# Nanobody mutations at the surface of a GRAM domain-containing protein

The starting design, a 126-residue nanobody, sat against a GRAM domain-containing protein. Every binding effect described here, like every structure, was computed rather than measured.

Target: MTEEYEYEGKANLFKGFESTGGKLYLTKRALIHRPHKGNFQRGETIIALKEISDVTTRNTLLLVPNGLLVTSTDGETYKLVVEKRETWVEKINLLRKQH

Starting nanobody: EVQLQASGGGLVQAGGSLRLSCAASGRTSRAKFDAWFRQAPGKEREFVTAILLRNGATSYTDSVKGRFTISRDNAKNTVYLEMNSLKPEDTAVYYCATLMFYMGGLDEASIFKTYWGQGTQVTVSS

The two are predicted to dock like this:
């Protein structure tokens, strides 16, 4: 597998109200969440950039400005908590619009 | 280890008031938010209000702003929901929740696990 990481950082991925801690990686082709070592049964989540229809910010509990909402073309949503969320939005949108 | 005990539900006429309580035990320094959610029949559980433990900042879903107030008594480790001007559409099972860091020792913004209490029924008649 050939991976070039354009950006990376700590991130929680939420499924409903449960979260999986890990790291978020941005490549030229995908957004990848890799759970921390202790989350053995939760595998990677890979979202191809061409399958992202929207990336917006969200506030956790309408209070904390630390979240992203990534919407895929099939209507699935991925709720993420990250540091420097504006940087994530900028970089994801830059790369996904090159497709 | 976090245990939440919600109470205070009941039947009330429209325009009335109720106060819900949620006592917590086993809370650690990893707790970051207390919150109330509700679930009406046939609907998904929805966010109502939250309080950030660090500084007391609050948020409310639009349908309850001005009518509901979340507060916390740190000495009793208890969160409250004051509900005023109740409407029939507020009828639901109300759940308290606490959100805590889950793993990794990250700062308050990074990793959460939600712990739920038992629900308490609120019924508002016309």
């Amino acid at each position: 597998m050939t991976e070039e990481y354009e950006y990376e950082g700590k991130a929680n991925l939420f499924k409903g109200f449960e979260s999986t801690g890990g790291k978020l990686y941005l490549t030229k082709r995908a957004l990848i969440h890799r759970p921390h070592k202790g989350n053995f049964q939760r595998g990677e989540t890979i979202i191809a950039l061409k399958e992202i229809s929207d990336v917006t910010t969200r506030n956790t509990l309408l209070l904390v400005p630390n979240g992203l909402l990534v919407t895929s073309t099939d209507g699935e949503t991925y709720k993420l908590v990250v540091e420097k969320r504006e940087t994530w939005v900028e970089k994801i949108n830059l790369l996904r619009k090159q497709h | 280890e976090v245990q939440l005990q919600a109470s205070g539900g009941g039947l009330v006429q429209a325009g009335g008031s109720l106060r819900l309580s949620c006592a917590a035990s086993g809370r650690t320094s990893r707790a970051k938010f207390d919150a109330w959610f509700r679930q009406a029949p046939g609907k998904e559980r929805e966010f109502v209000t939250a309080i950030l433990l660090r500084n007391g900042a609050t948020s409310y879903t639009d349908s309850v702003k001005g009518r509901f107030t979340i507060s916390r008594d740190n000495a009793k480790n208890t969160v409250y929901l004051e509900m005023n001007s109740l409407k029939p559409e507020d009828t639901a099972v109300y759940y308290c929740a606490t959100l805590m860091f889950y793993m990794g020792g990250l700062d308050e913004a990074s990793i959460f696990k939600t712990y739920w209490g038992q629900g308490t029924q609120v019924t508002v008649s016309s």

Numbering runs sequentially along each chain, without an antibody scheme. The nanobody's Phe33 (CDR1), Phe47 (framework), Ala50 and Ser59 (CDR2), and Leu99 (CDR3) gathered around the target's greasy Leu61–Val64 loop. Framework Phe37 and Trp116 rested on target Phe17, while CDR3 reached target Lys10, Asn12, Phe14 and Ser19, all in strands. Each round mutated the running best nanobody and was compared with it.

## Round 1: alanine 57 to phenylalanine, serine 59 to methionine, serine 110 to tyrosine

Ala57 grazed target Leu63. Ser59 hydrogen-bonded to the backbone of target Leu61 and lay against Leu62 and Leu63, while Ser110's backbone bonded to target Asn12. Predicted binding was reduced, and no reliable pose emerged. Losing the Ser59 hydroxyl may have contributed.

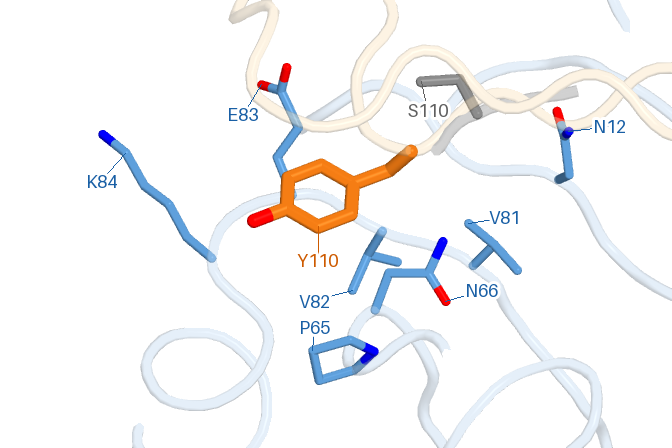
Serine 110 to tyrosine near target Asn12 and Asn66, with the old side chain gray, the new orange and target residues blue. The close-ups each come from a single predicted structure, whose polar contacts are dashed; the description keeps to bonds found in a majority of the models.

## Round 2: tyrosine 102 to tryptophan, isoleucine 111 to threonine

In CDR3, Tyr102 had no consistent partner, and Ile111 brushed target Asn12 and Ser19. Predicted binding was essentially unchanged. The pose shifted and Leu106 met target Val82, but Trp102 only skimmed target Asn66 and Val81, and Thr111 only Ser19, probably too lightly to matter.

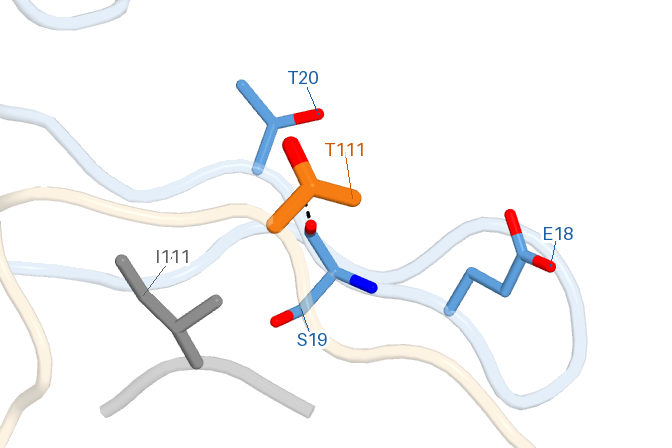
Isoleucine 111 to threonine near target Ser19, with the old binder overlaid on the new pose.

## Round 3: leucine 52 to methionine, alanine 57 to leucine

Both CDR2 residues just reached target Leu63. The pair was predicted to be neutral. Contact stayed glancing, suggesting that these positions lay too near the rim to bury much hydrophobic surface.

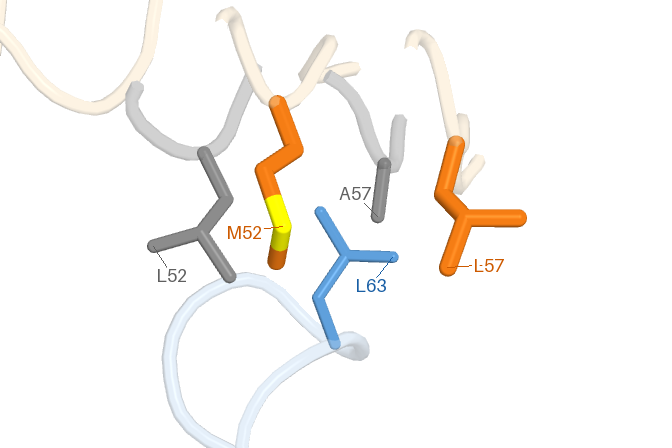
Leucine 52 to methionine and alanine 57 to leucine beside target Leu63.

## Round 4: isoleucine 51 to glutamate, serine 59 to threonine, alanine 109 to glycine

Ile51 and Ala109 had no lasting contacts, whereas Ser59 held the target's leucine loop. Predicted affinity fell, and the variant's placement was uncertain. Threonine retains a hydroxyl, so its extra methyl or either companion mutation could have been responsible.

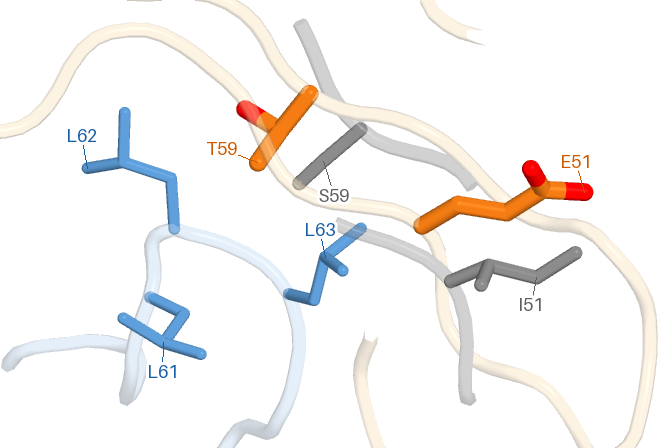
Serine 59 to threonine and isoleucine 51 to glutamate, with target Leu61–Leu63.

## Round 5: serine 59 to asparagine, alanine 109 to glutamate, isoleucine 111 to leucine

Ser59 bonded to target Leu61, Ala109 lacked a regular partner, and Ile111 grazed target Asn12 and Ser19. Computed binding went down, with no dependable pose. Asparagine can donate hydrogen bonds too, but may not have fitted serine's space.

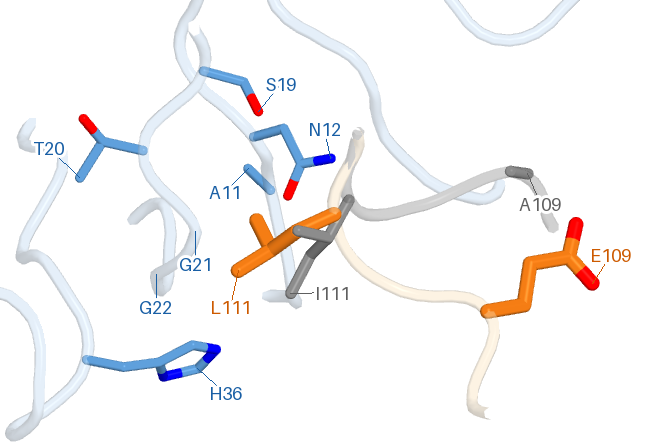
Isoleucine 111 to leucine and alanine 109 to glutamate near target Asn12 and Ser19, overlaid on the earlier pose.

## Round 6: phenylalanine 33 to leucine, alanine 57 to leucine, phenylalanine 112 to asparagine

Phe33 rested on target Leu61, Leu63 and Val64, and Ala57 brushed Leu63. CDR3's Phe112 lay on target Phe14, its backbone bonded to Ser19. Predicted binding was about unchanged, although the pose was unreliable. The contacts do not explain why losing two rings cost so little.

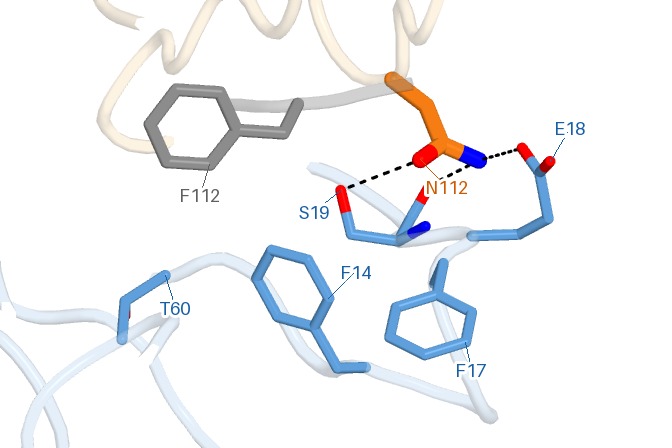
Phenylalanine 112 to asparagine near target Phe14 and Ser19.

## Round 7: leucine 99 to isoleucine, threonine 114 to tyrosine

In CDR3, Leu99 sat against target Leu61, and Thr114 hydrogen-bonded to the backbone of target Phe17. Predicted binding was improved, making this the running best. Ile99 kept the leucine contact, while Tyr114 traded the hydrogen bond for packing against Phe17. An aromatic partner plausibly suited that ring, though neither mutation was tested alone.

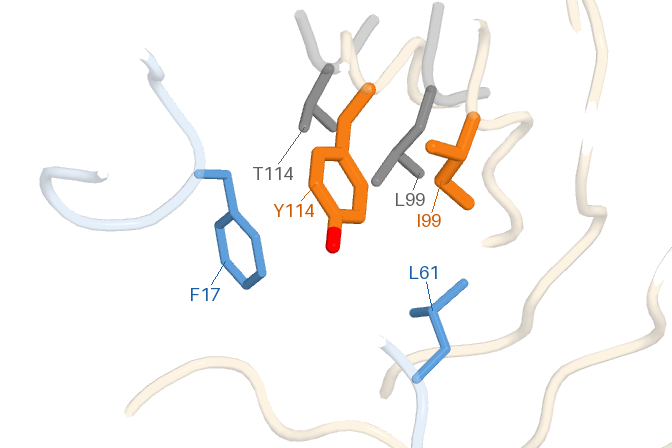
Threonine 114 to tyrosine and leucine 99 to isoleucine, with target Phe17 and Leu61.

## Round 8: glycine 105 to leucine, phenylalanine 112 to valine

Gly105 skimmed target Lys10, and Phe112 met target Phe14 and Ser19. The variant was predicted to bind more weakly and could not be placed reliably. CDR3 may have needed glycine's flexibility, or valine may have covered Phe14 less well.

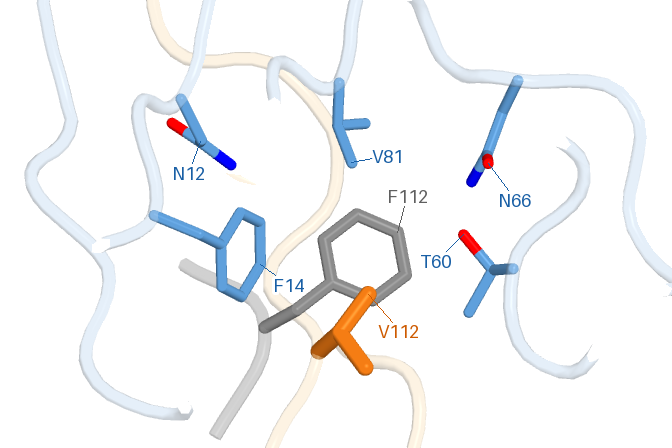
Phenylalanine 112 to valine near target Phe14 and Asn12.

## Round 9: aspartate 107 to serine, serine 110 to aspartate

Asp107 had no persistent contact, while Ser110's backbone bonded to target Asn12. Moving the negative charge along CDR3 was predicted to be deleterious. No trustworthy pose emerged to show why.

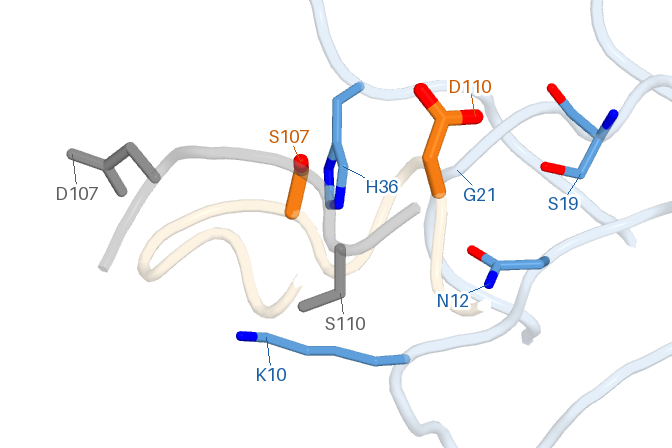
Serine 110 to aspartate and aspartate 107 to serine near target Asn12 and His36, overlaid on the earlier pose.

## Round 10: alanine 109 to leucine, tyrosine 114 to arginine

Ala109 now nestled against target Gly21 and His36, and Tyr114 against target Phe17. Predicted affinity fell, leaving the pose in doubt. Leucine may have crowded a small space, and arginine may have been a poorer partner for Phe17.

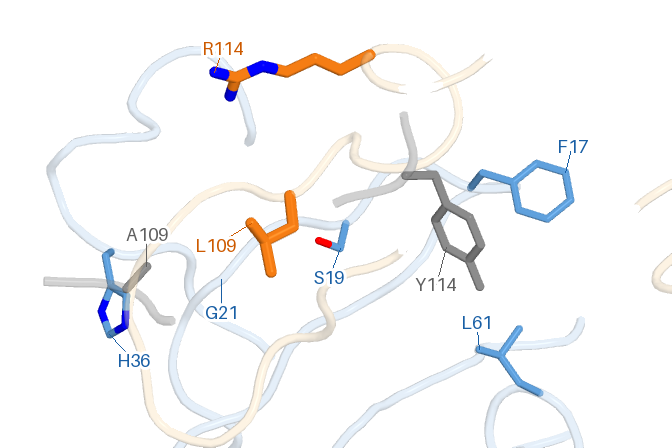
Alanine 109 to leucine and tyrosine 114 to arginine near target His36 and Phe17, overlaid on the earlier pose.

## Round 11: leucine 52 to glutamate, serine 59 to arginine

Leu52 brushed target Leu63, and Ser59 bonded to target Leu61. Computed binding went down sharply, without a convincing pose. Two charges beside a row of leucines would probably be costly to strip of water, and the serine hydroxyl was gone.

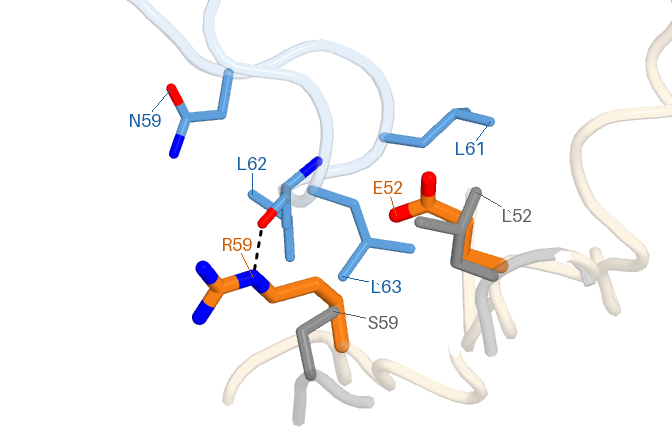
Serine 59 to arginine and leucine 52 to glutamate beside target Leu61–Leu63.

## Round 12: glutamate 108 to serine, serine 110 to aspartate, phenylalanine 112 to valine

Glu108 grazed target Lys10 and His36, Ser110 bonded to target Asn12, and Phe112 met target Phe14 and Ser19. Predicted binding was reduced. Val112 kept both contacts, but Asp110 lost the Asn12 bond, Ser108 only brushed Lys10, and Ala109 left His36. CDR3's grip had apparently loosened.

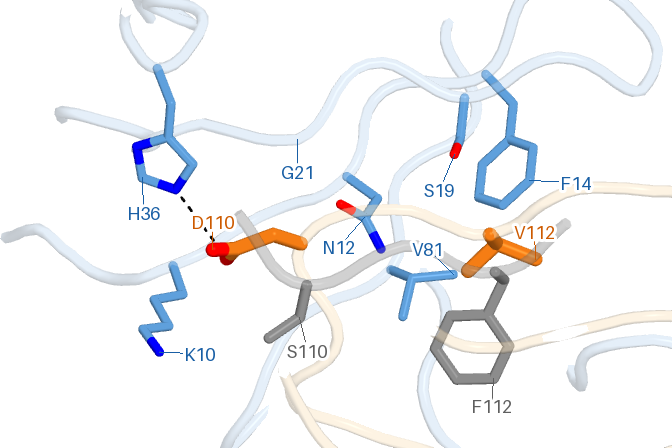
Phenylalanine 112 to valine and serine 110 to aspartate near target Phe14 and Asn12.

## Round 13: isoleucine 111 to asparagine, tyrosine 114 to methionine

Ile111 skimmed target Asn12, and Tyr114 leaned on target Phe17. The variant was predicted to bind more weakly, and its pose was unresolved. As in round 10, losing the ring at 114 was a possible cause.

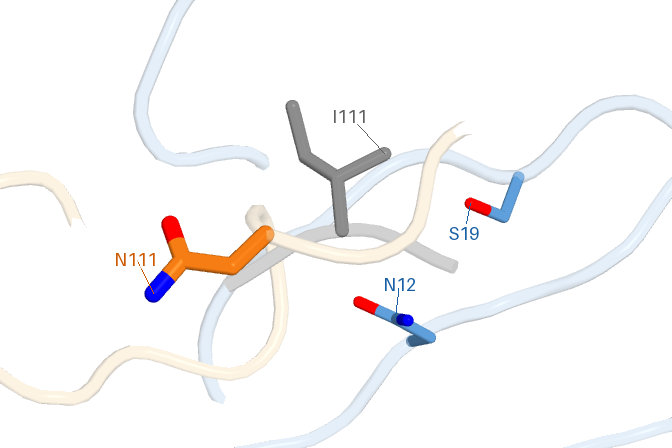
Isoleucine 111 to asparagine near target Asn12 and Ser19.

## Round 14: alanine 109 to proline, phenylalanine 112 to tryptophan

Ala109 touched target Gly21 and His36, and Phe112 target Phe14 and Ser19. These mutations were predicted to be deleterious and gave no credible placement. Proline restricts the backbone and tryptophan adds bulk, so either might have distorted CDR3.

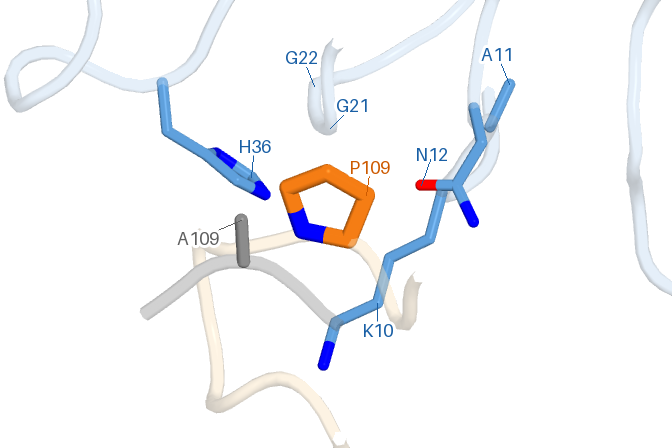
Alanine 109 to proline near target Gly21 and His36, overlaid on the earlier pose.

## Round 15: leucine 52 to serine, serine 110 to aspartate

Leu52 just reached target Leu63, and Ser110's backbone bonded to target Asn12. Predicted affinity rose, and this became the running best.

Ser52 made no regular contact, and Asp110 kept the backbone bond. In a shifted pose, Phe37 met target Leu61, and Glu108 packed against target Gly21 and hydrogen-bonded to His36. Ala109 lost target His36, and Phe112 its bond to target Ser19. Since Asp110 had accompanied predicted losses in rounds 9 and 12, the gain may have come from the overall reseating rather than from aspartate itself.

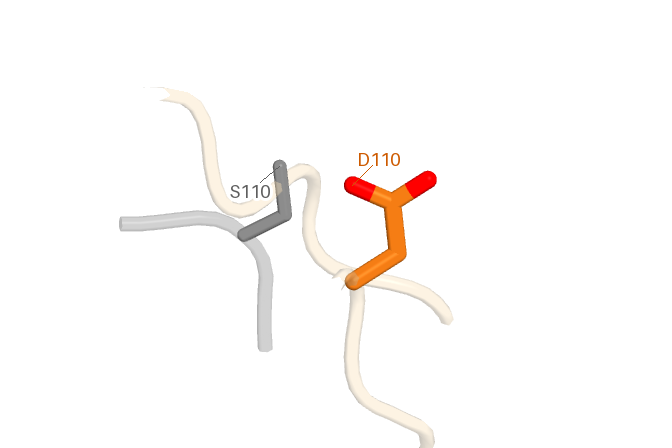
Serine 110 to aspartate, with the old binder overlaid on the new pose and no target residue near enough to draw.

## Round 16: leucine 106 to arginine, glutamate 108 to leucine, isoleucine 111 to aspartate

Leu106 by now only grazed target Lys10, Glu108 engaged target Gly21 and His36, and Ile111 rested on target Phe14. Computed binding went up, and all three were carried forward.

Arg106 still only brushed Lys10. Leu108 packed against His36 and bonded to Lys10 through its backbone, while Asp111 hydrogen-bonded to target Asn12 and Ser19. Asp107 gained a backbone bond to target His36, though Ala109 lost one to Asn12. A carboxylate suits amide and hydroxyl donors, so this richer polar network plausibly helped, but no mutation was isolated.

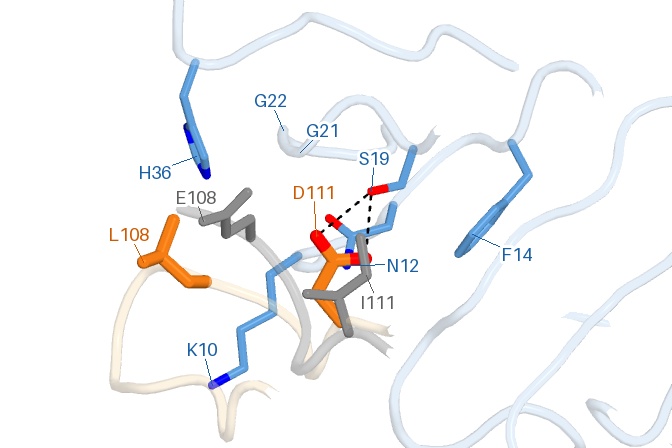
Glutamate 108 to leucine and isoleucine 111 to aspartate among target Lys10, Asn12, Ser19 and His36.

## Round 17: serine 59 to valine, arginine 106 to tryptophan, aspartate 107 to serine

Ser59 bonded to target Leu61, Arg106 skimmed target Lys10, and Asp107's backbone bonded to target His36. Predicted affinity fell steeply, with no reliable pose. Valine cannot make serine's side-chain hydrogen bond, and the other mutations may have unsettled CDR3.

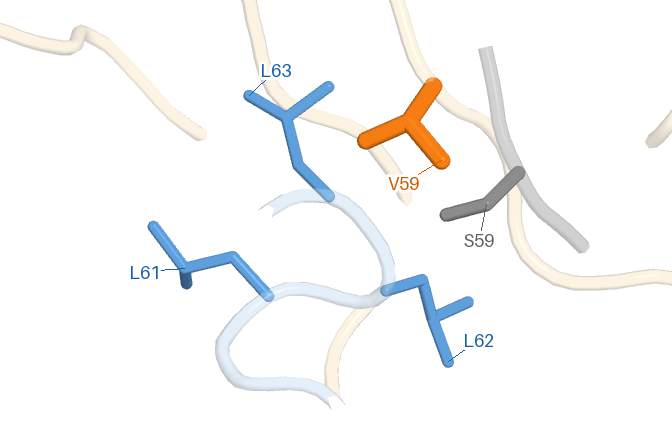
Serine 59 to valine beside target Leu61–Leu63.

## Round 18: alanine 50 to isoleucine, alanine 57 to tyrosine

Ala50 sat against target Leu61, and Ala57 grazed target Leu63. The variant was predicted to bind far more weakly. Ile50 reached both leucines and Phe112 met target Thr60, but Tyr57 found no stable partner. Phe47 and Ser59 lost their packing and hydrogen bond, respectively, with Leu61, and Asp111 its bond to target Asn12. Extra bulk probably displaced better contacts than it added.

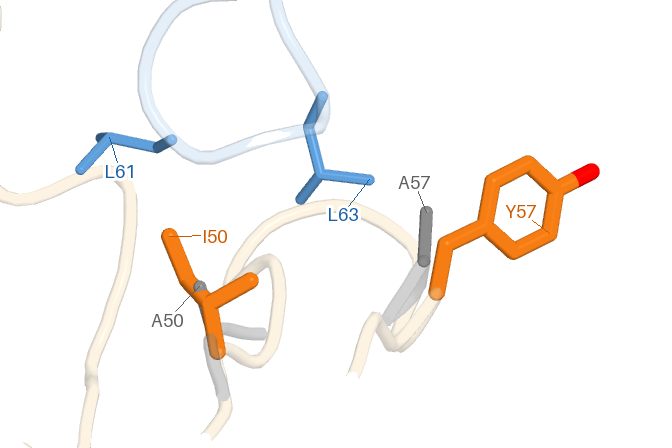
Alanine 50 to isoleucine and alanine 57 to tyrosine beside target Leu61 and Leu63.

## The overall best design

The round 16 design was predicted to bind far more tightly than the start, with a moderately confident interface. It carried Ser52, Ile99, Arg106, Leu108, Asp110, Asp111 and Tyr114.

Final nanobody: EVQLQASGGGLVQAGGSLRLSCAASGRTSRAKFDAWFRQAPGKEREFVTAISLRNGATSYTDSVKGRFTISRDNAKNTVYLEMNSLKPEDTAVYYCATIMFYMGGRDLADDFKYYWGQGTQVTVSS

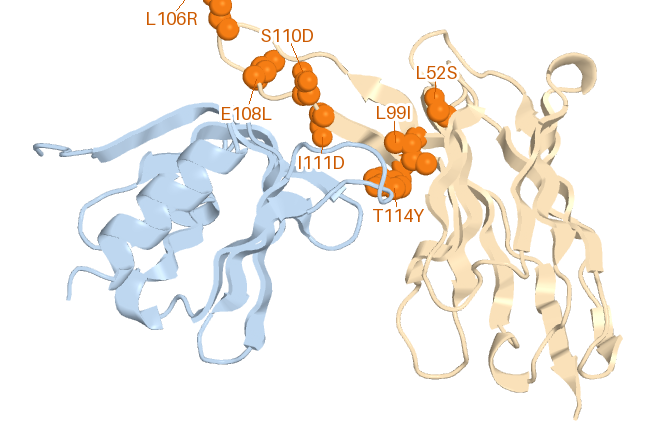
The final complex, with the target pale blue, the binder pale orange and mutated side chains as orange spheres.

## What this target wants from a binder

The predictions favored hydrophobic cover for target Leu61, supplied by the nanobody's Phe33, Phe37, Phe47, Ile99 and Tyr114, with small Ala50 and Ser59 close in. Target Phe17 suited aromatic neighbors: Phe37, Tyr114 and Trp116.

Elsewhere they favored hydrogen bonds. CDR3's backbone at 105, 107, 108 and 110 engaged target Lys10, His36 and Asn12. Asp111 bonded to target Asn12 and Ser19, Lys113 also bonded to Ser19, and Leu108 covered His36.

They disfavored replacing the nanobody's Ser59, Ala109 or Tyr114, and adding rings or charges to CDR2 beside the leucine loop. Each such mutation came with others, so these cautions remain inferences.